# Reading a nanobody interface on a zinc ribbon protein

Our target is a bacterial protein annotated as a putative zinc ribbon domain-containing protein.

Target, numbered sequentially: MDFCQSCGMPLENPGDHGTGSDGGIDNDYWCHCLVAGRFTEPDITMEEMIDKVVGYMENHADIPKGQARPMLVTFMPTLKRWKGEGYFPPTLKHKN

Starting nanobody, also numbered sequentially: EVQLVESGGGLVQAGGSLRLSCVASGITSDLELMAWYRQPPGNERDWVATIFEDRILYADSVKGRFTVSRDNAKNTLYLQMNSLEPEDTATYYCWDYKRMIWGQGTLVTVSS

Predicted structure:
Amino acid sequence: MDFCQSCGMPLENPGDHGTGSDGGIDNDYWCHCLVAGRFTEPDITMEEMIDKVVGYMENHADIPKGQARPMLVTFMPTLKRWKGEGYFPPTLKHKN
Amino acid sequence: EVQLVESGGGLVQAGGSLRLSCVASGITSDLELMAWYRQPPGNERDWVATIFEDRILYADSVKGRFTVSRDNAKNTLYLQMNSLEPEDTATYYCWDYKRMIWGQGTLVTVSS
């Protein structure tokens, strides 16, 4: 599993990963999507994220305009952020 | 270096079938998000189908006639094309999202 669970960016190197609430490397999210356990764009919708990634792909992948969206419509709903799971801190504890 | 090589294209009469293969080489992990596109003569590439995990979506124009599958042990993506029509004539390409690369294409010609 090597994709950011928010934007779908491949996570190939340790430096690509975001950081959790404890400051440690997060395994699920890209460094520009999750910082200190918080999404950098907390209010973005899945459809808005699809639009952003479509634009990136059509600029970098030689995909004709309008032809990247169906692929992302297949892919984006499978990601944890968009399945309604969101980010949960790995070490959230209460005093008791 | 990662490369995608499509094969299985050729000349077929309308109503016939073909199975295309897309073999990936130089990869160190399974094929994940993959797609088939096609480029009809004189036109741009059009999306045909996408596969990711157990989700598969098809363009309306091929739904019910084309089936995508994969064999991860062989790093191969397949496109089974049934009930072919002259409008399916195109060069067919596979695309790997993770690496953002295209294959070289394989030509399918459907004659009436």

Both the structures and the verdicts on binding come from computation: a model judged each interface, and nothing was measured at the bench.

## The centre of CDR3 and its CDR2 neighbours

The first round put T50I/Y97L/M100G into the starting design, our first reference. In CDR2, Thr50 touched the target's Met71 and Thr74. In CDR3, Tyr97 lay among Phe3, Met57, Met71 and Phe75 and hydrogen-bonded to the backbone of Gly8, while Met100 met Tyr56, Met57, His60 and Ala61. Binding to the target was predicted to be greatly diminished by the triple change, so the reference stayed. The model settled on no reliable interface, leaving no new contacts to read. Leucine cannot make tyrosine's hydrogen bond, which may have contributed.

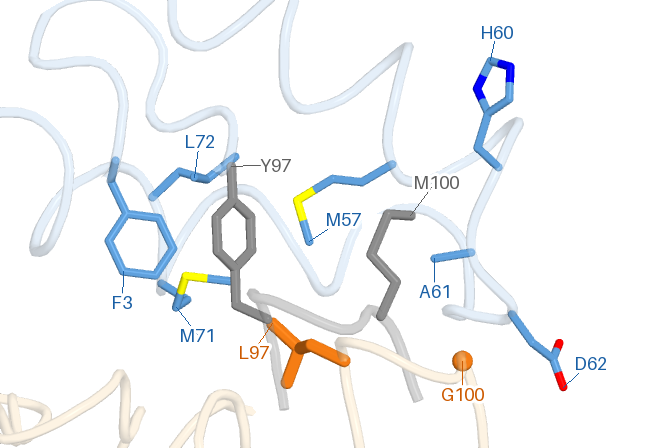
Y97L and M100G in close-up, with the old side chains gray, the new ones orange and the target's Phe3, Met57, His60, Ala61, Asp62, Met71 and Leu72 blue. In every panel, a dashed line is a polar contact in that particular model; the discussion ignores those that don't recur across predictions.

Next came L33K/L57E/Y97K. Leu33, in CDR1, rested against the target's Met71 and Phe75; Leu57, in CDR2, touched Thr74; Tyr97 was as before. Scoring the trio suggested far poorer binding to the target, and the reference was kept. Again the predicted placement was too uncertain to interpret. A likely reason is that three charged side chains were being asked to replace largely greasy contacts.

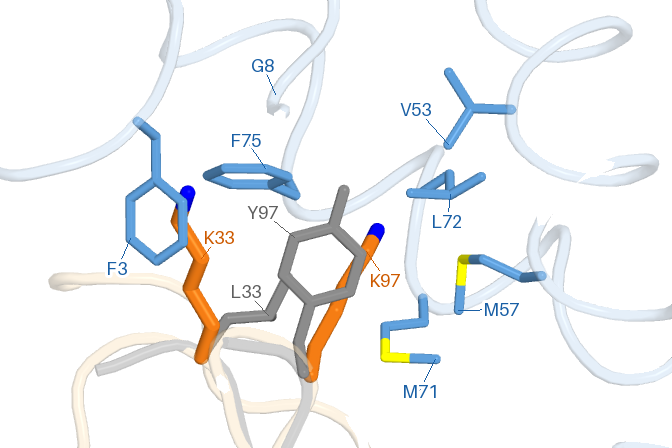
Y97K and L33K laid onto the earlier design's pose, near the target's Phe3, Gly8, Val53, Met57, Met71, Leu72 and Phe75.

## CDR1 beside Asp2, and the floor beneath it

Round three paired E32K/W95Y. Glu32, in CDR1, touched the target's Phe3 but sat close to Asp2, a like charge. Trp95, in CDR3, covered Met57, Ala61, Ile63 and Met71. The pair was predicted to improve binding, and it became the new reference. Lys32 now formed a salt bridge with Asp2, although the binder's Lys98 gave up its own. Tyr95 kept Ile63 and Met71 only. Swapping repulsion for attraction at Asp2 probably helped, but the pair was never separated.

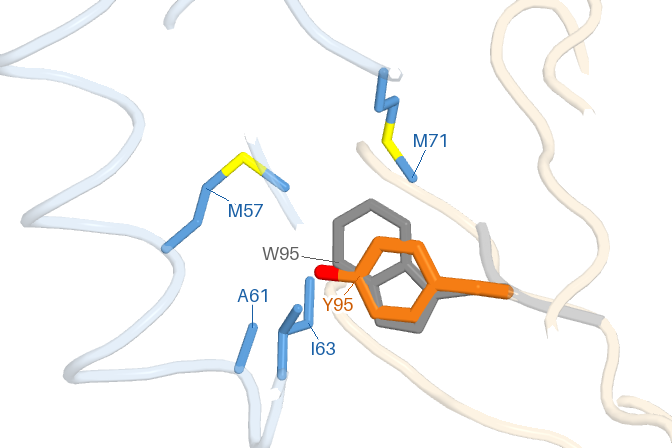
W95Y in close-up, with the target's Met57, Ala61, Ile63 and Met71.

A35G came next, alone. Ala35, in CDR1, made only faint contact with the target's Met71. With glycine in place, the target was predicted to be engaged far worse than by the reference, which therefore stood. Gly35 had no lasting contact, and the neighbours shifted: Tyr37 lost its contacts with Gln67, Leu33 left Phe75, and Glu53 moved close to Asp2. That new like-charge approach may be part of the cost.

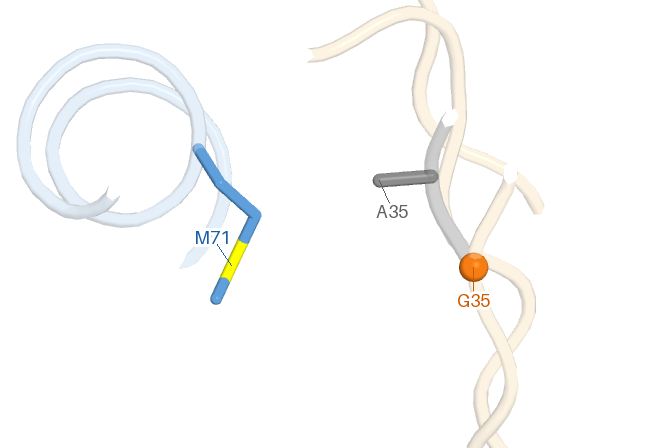
A35G in close-up, with the target's Met71.

Then L33P/F52Y/L57V was examined. In this reference Leu33 touched the target's Phe75, Phe52 lay against Phe3, Phe75 and Thr78, and Leu57 touched Val73 and Thr74. Binding was predicted to be greatly diminished by the set, and the reference did not change. Pro33 reached Phe3 as well as Phe75, but Tyr52 lost Phe3 and Val57 lost Val73. Tyrosine's added hydroxyl may suit that greasy patch poorly, though the round cannot say which mutation did the damage.

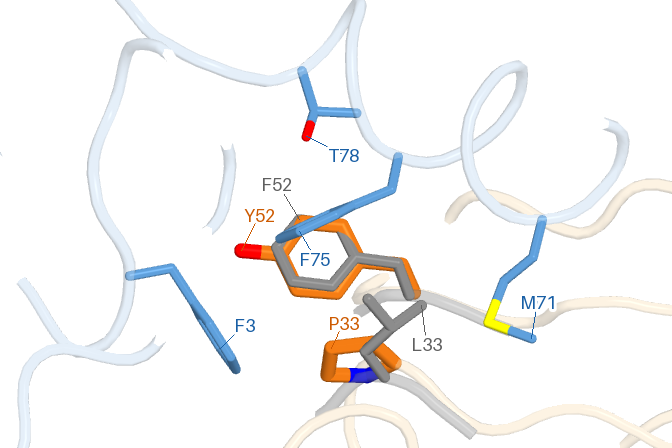
F52Y and L33P in close-up, with the target's Phe3, Met71, Phe75 and Thr78.

## Where CDR2 and CDR3 meet Met71

T50Y was made by itself. Thr50 still touched the target's Met71 and Thr74. Scoring T50Y suggested far poorer binding to the target, so threonine was retained. No dependable arrangement emerged from the model. Size is the plausible culprit: tyrosine is much larger than threonine.

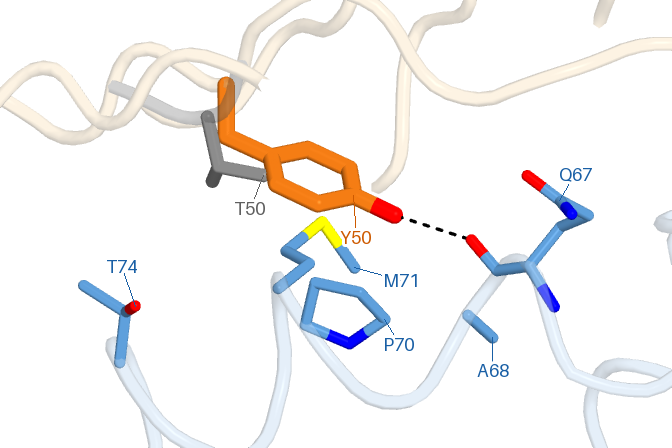
T50Y in close-up, with the target's Gln67, Ala68, Pro70, Met71 and Thr74.

The following round combined L57F/Y95D/Y97D. Leu57 touched the target's Val73 and Thr74, Tyr95 touched Ile63 and Met71, and Tyr97 held its greasy cluster and its bond to Gly8. The combination was predicted to weaken binding severely, and the reference held. The interface could not be modelled with confidence. Two acids in place of two aromatic rings, facing mostly nonpolar side chains, offer a reasonable explanation.

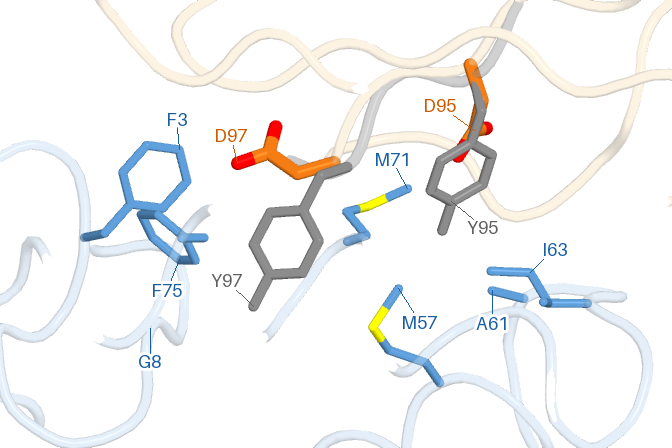
Y97D and Y95D laid onto the earlier design's pose, near the target's Phe3, Gly8, Met57, Ala61, Ile63, Met71 and Phe75.

R55Y/Y97W followed. Arg55, in CDR2, touched the target's Thr74 and hydrogen-bonded to its backbone; Tyr97 was unchanged. With both mutations in place, the target was predicted to be engaged far worse than by the reference, which remained. Trp97 kept the bond to Gly8 and added Val53 and Leu72, but lost Phe75. Tyr55 kept only a light contact with Thr74, having lost arginine's hydrogen bond. That loss may matter, but tryptophan's share is unknown.

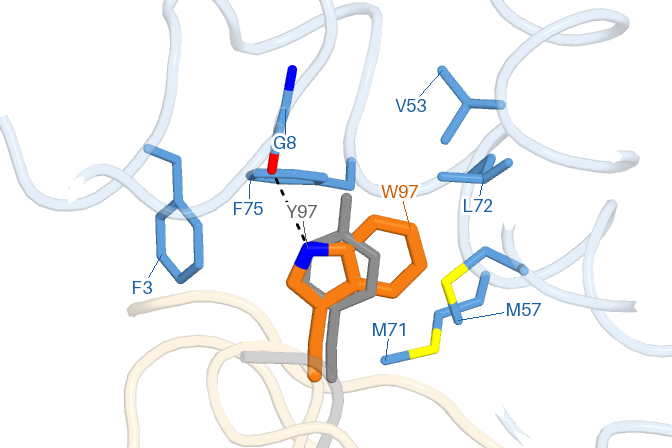
Y97W in close-up, with the target's Phe3, Gly8, Val53, Met57, Met71, Leu72 and Phe75.

Y95K/Y97A/M100Y then changed three CDR3 positions together. Tyr95 and Tyr97 had the contacts already described, and Met100 now touched only the target's Ala61. Binding was predicted to be greatly diminished by the trio, and the reference carried on. The model gave no trustworthy new contacts. Losing both aromatic rings at 95 and 97 is the simplest suspect.

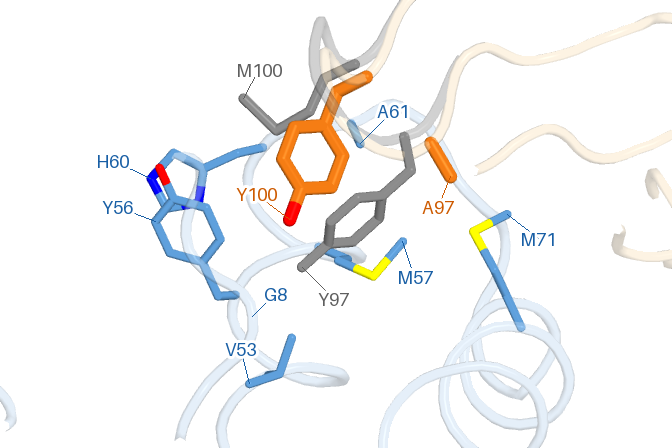
Y97A and M100Y laid onto the earlier design's pose, near the target's Gly8, Val53, Tyr56, Met57, His60, Ala61 and Met71.

## Single changes in the three loops

K32R tested one basic residue against another. Lys32 touched the target's Asp2 and formed a salt bridge with it. Scoring K32R suggested essentially unchanged binding to the target, so Lys32 stayed in the reference. Arg32 kept the salt bridge, while Phe52 lost Phe3 and Tyr37 gained Ile63. Positive charge appears to be what matters here.

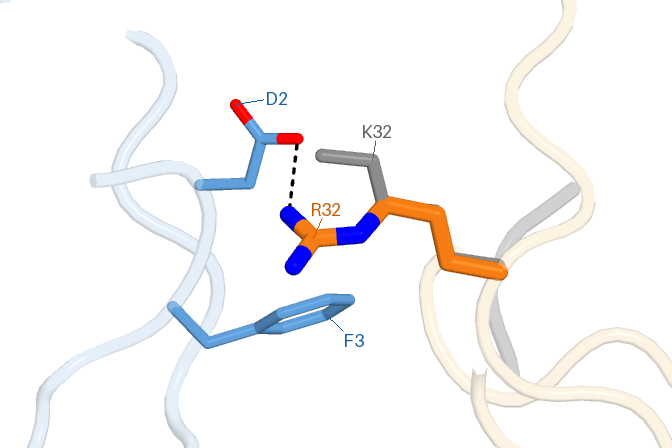
K32R in close-up, with the target's Asp2 and Phe3.

Y95V isolated position 95, where Tyr95 touched the target's Ile63 and Met71. The mutation was predicted to weaken binding severely, and tyrosine was kept. No reliable contacts were available for Val95. Valine is greasy too, but small and without a ring, so an aromatic side chain seems to be needed.

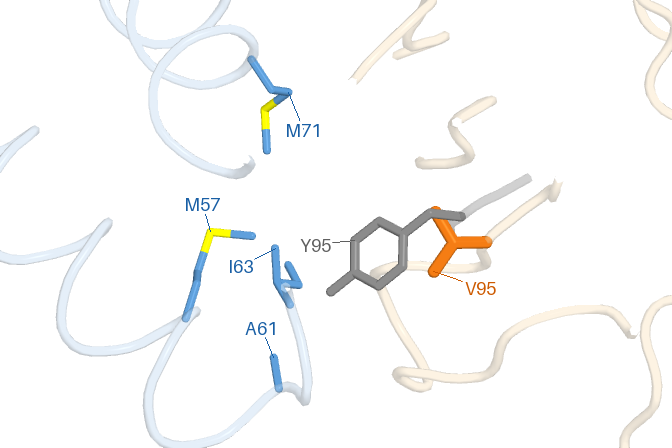
Y95V in close-up, with the target's Met57, Ala61, Ile63 and Met71.

L57S isolated position 57, where Leu57 touched the target's Val73 and Thr74. With serine in place, the target was predicted to be engaged better than by the reference, and L57S was carried forward. Ser57 kept Thr74 and hydrogen-bonded to it, though Val73 was lost and Arg55 gave up its bond to the Thr74 backbone. A small side chain may simply suit this spot better than bulky leucine.

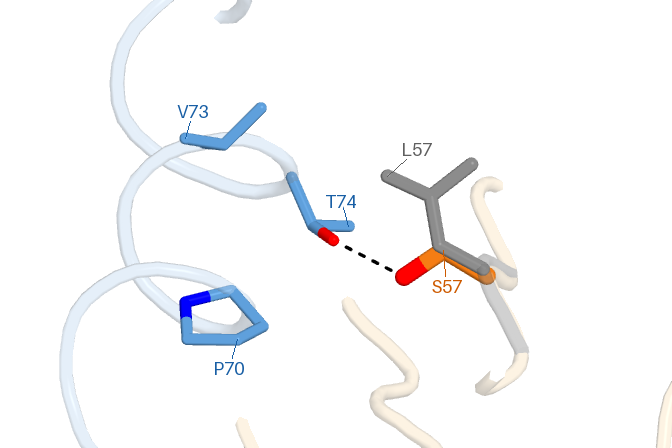
L57S in close-up, with the target's Pro70, Val73 and Thr74.

## Back to the centre, then out to Glu12

T50I/F52M/Y97Q was examined next. Thr50 touched the target's Met71 and Thr74, Phe52 touched Phe3, Phe75 and Thr78, and Tyr97 still held its cluster and Gly8. Binding was predicted to be greatly diminished by the set, leaving the reference in place. The model was unsure how this variant would sit. Two aromatic rings had gone from a greasy surface, which may explain the result.

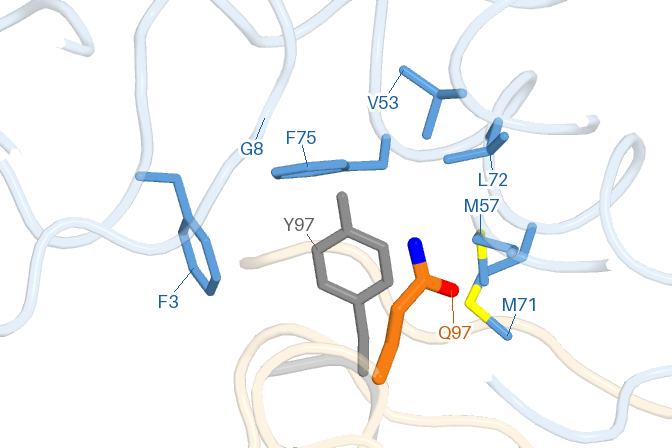
Y97Q laid onto the earlier design's pose, near the target's Phe3, Gly8, Val53, Met57, Met71, Leu72 and Phe75.

T50H/K98R came after. Thr50 was as before, and Lys98, in CDR3, lay against the target's Phe3, Pro10 and Glu12. Scoring the pair suggested plainly poorer binding to the target, and the reference stayed. His50 kept its contacts and added a hydrogen bond to Thr74; Arg98 formed a salt bridge with Glu12. Yet Arg55 and Ser57 both lost Thr74. The bulkier histidine may have crowded them out.

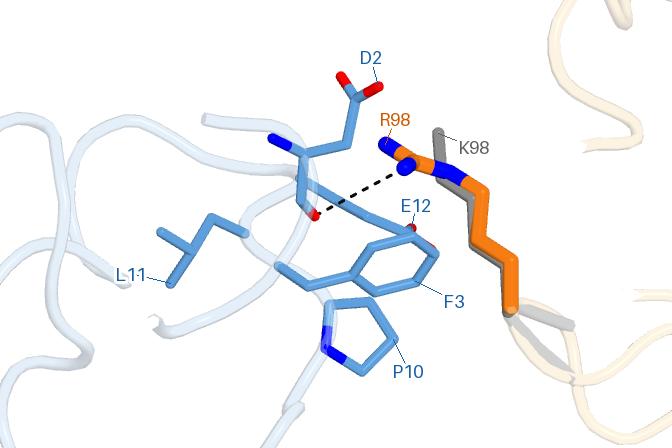
K98R in close-up, with the target's Asp2, Phe3, Pro10, Leu11 and Glu12.

K98N/M100L changed the same end of CDR3. Lys98 was as just described, and Met100 touched the target's Tyr56 and Ala61. The pair was predicted to weaken binding severely, so neither was kept. Asn98 touched Met1 and Phe3 but left Pro10 and Glu12, while Leu100 only grazed Ala61. Losing the positive charge near Glu12 could have hurt, but the two effects are entangled.

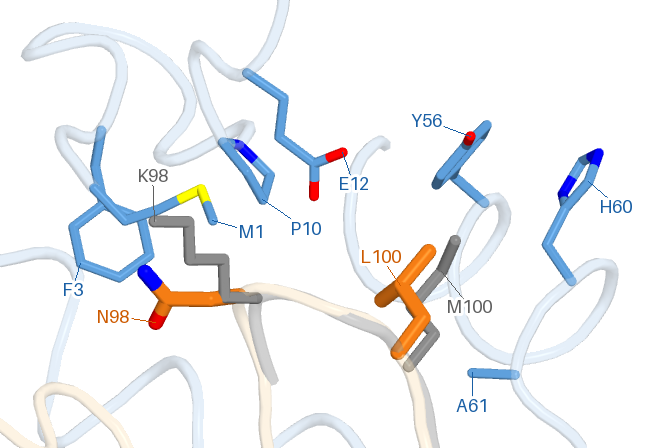
K98N and M100L in close-up, with the target's Met1, Phe3, Pro10, Glu12, Tyr56, His60 and Ala61.

## Position 57 and the centre once more

D30G/E53R/S57G joined two residues without steady target contacts, Asp30 and Glu53, to Ser57, which touched and hydrogen-bonded to the target's Thr74. With all three in place, the target was predicted to be engaged better than by the reference, and the set was adopted. Gly57 kept only a slight contact with Thr74, and neither Gly30 nor Arg53 gained a steady one. The contacts do not explain this gain.

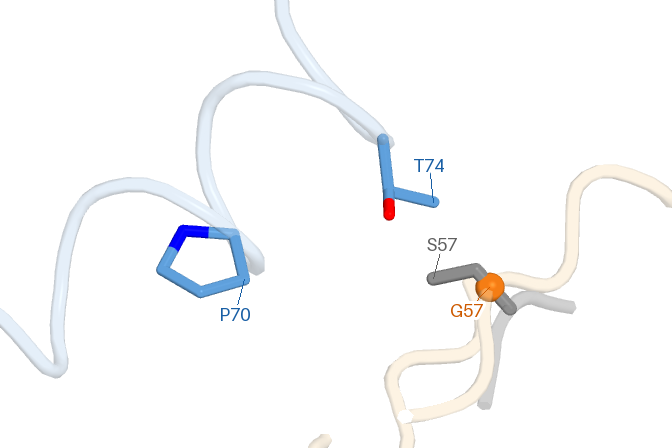
S57G in close-up, with the target's Pro70 and Thr74.

T50N/G57N/Y97F was examined against that design. Thr50 touched the target's Met71 and Thr74, Gly57 grazed Thr74, and Tyr97 held its cluster and Gly8. Binding was predicted to be greatly diminished by the trio, and the reference remained. Asn50 and Asn57 both hydrogen-bonded to Thr74, but Phe97 kept only Met57 and Met71. Phenylalanine has no hydroxyl, so the bond to Gly8 was lost, a likely part of the cost.

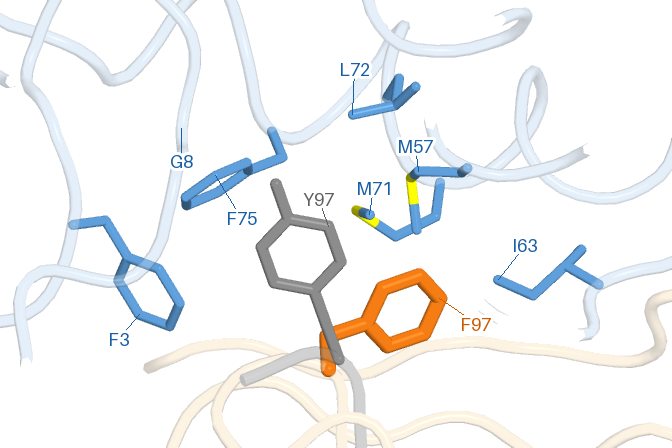
Y97F in close-up, with the target's Phe3, Gly8, Met57, Ile63, Met71, Leu72 and Phe75.

The best design overall was therefore the one carrying D30G/E32K/E53R/L57G/W95Y, predicted to bind far better than the start.

Final nanobody: EVQLVESGGGLVQAGGSLRLSCVASGITSGLKLMAWYRQPPGNERDWVATIFRDRIGYADSVKGRFTVSRDNAKNTLYLQMNSLEPEDTATYYCYDYKRMIWGQGTLVTVSS

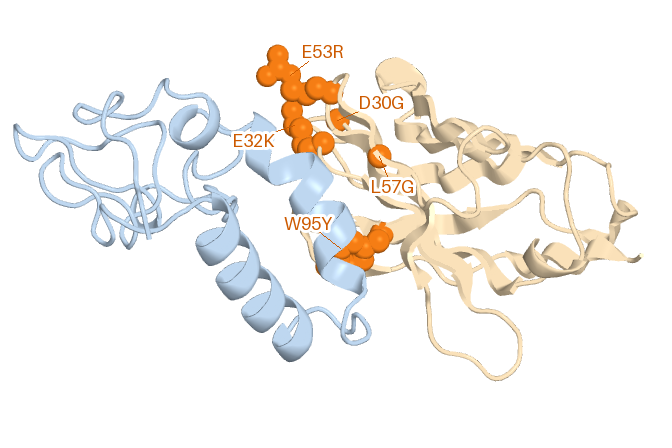
The whole final complex, with the target pale blue, the binder pale orange and the side chains that differ from the start shown as orange spheres.

## What this target wants from a binder

The predictions favor a positive charge at binder position 32, facing the target's Asp2; lysine and arginine looked interchangeable. Position 95 wants an aromatic side chain against Ile63 and Met71: tryptophan and tyrosine both appeared in favored designs, while valine alone failed badly.

Tyrosine at 97 looks like the safest centrepiece, combining greasy contacts with a hydrogen bond to the Gly8 backbone. Every replacement came in a losing combination, however, so its own weight is unproven.

At 50, keep threonine: tyrosine alone did badly, and isoleucine, histidine and asparagine appeared only in losing sets. Keep alanine at 35 too, since even glycine was costly. At 57, small residues are favored: serine helped by itself, and glycine was part of a better set. Chasing an extra hydrogen bond to Thr74 is no guarantee of a gain.

Phe52, Lys98 and Met100 are best left alone for now, though their changes were never tested singly. Above all, avoid acids facing Asp2 or the greasy surface around Met71.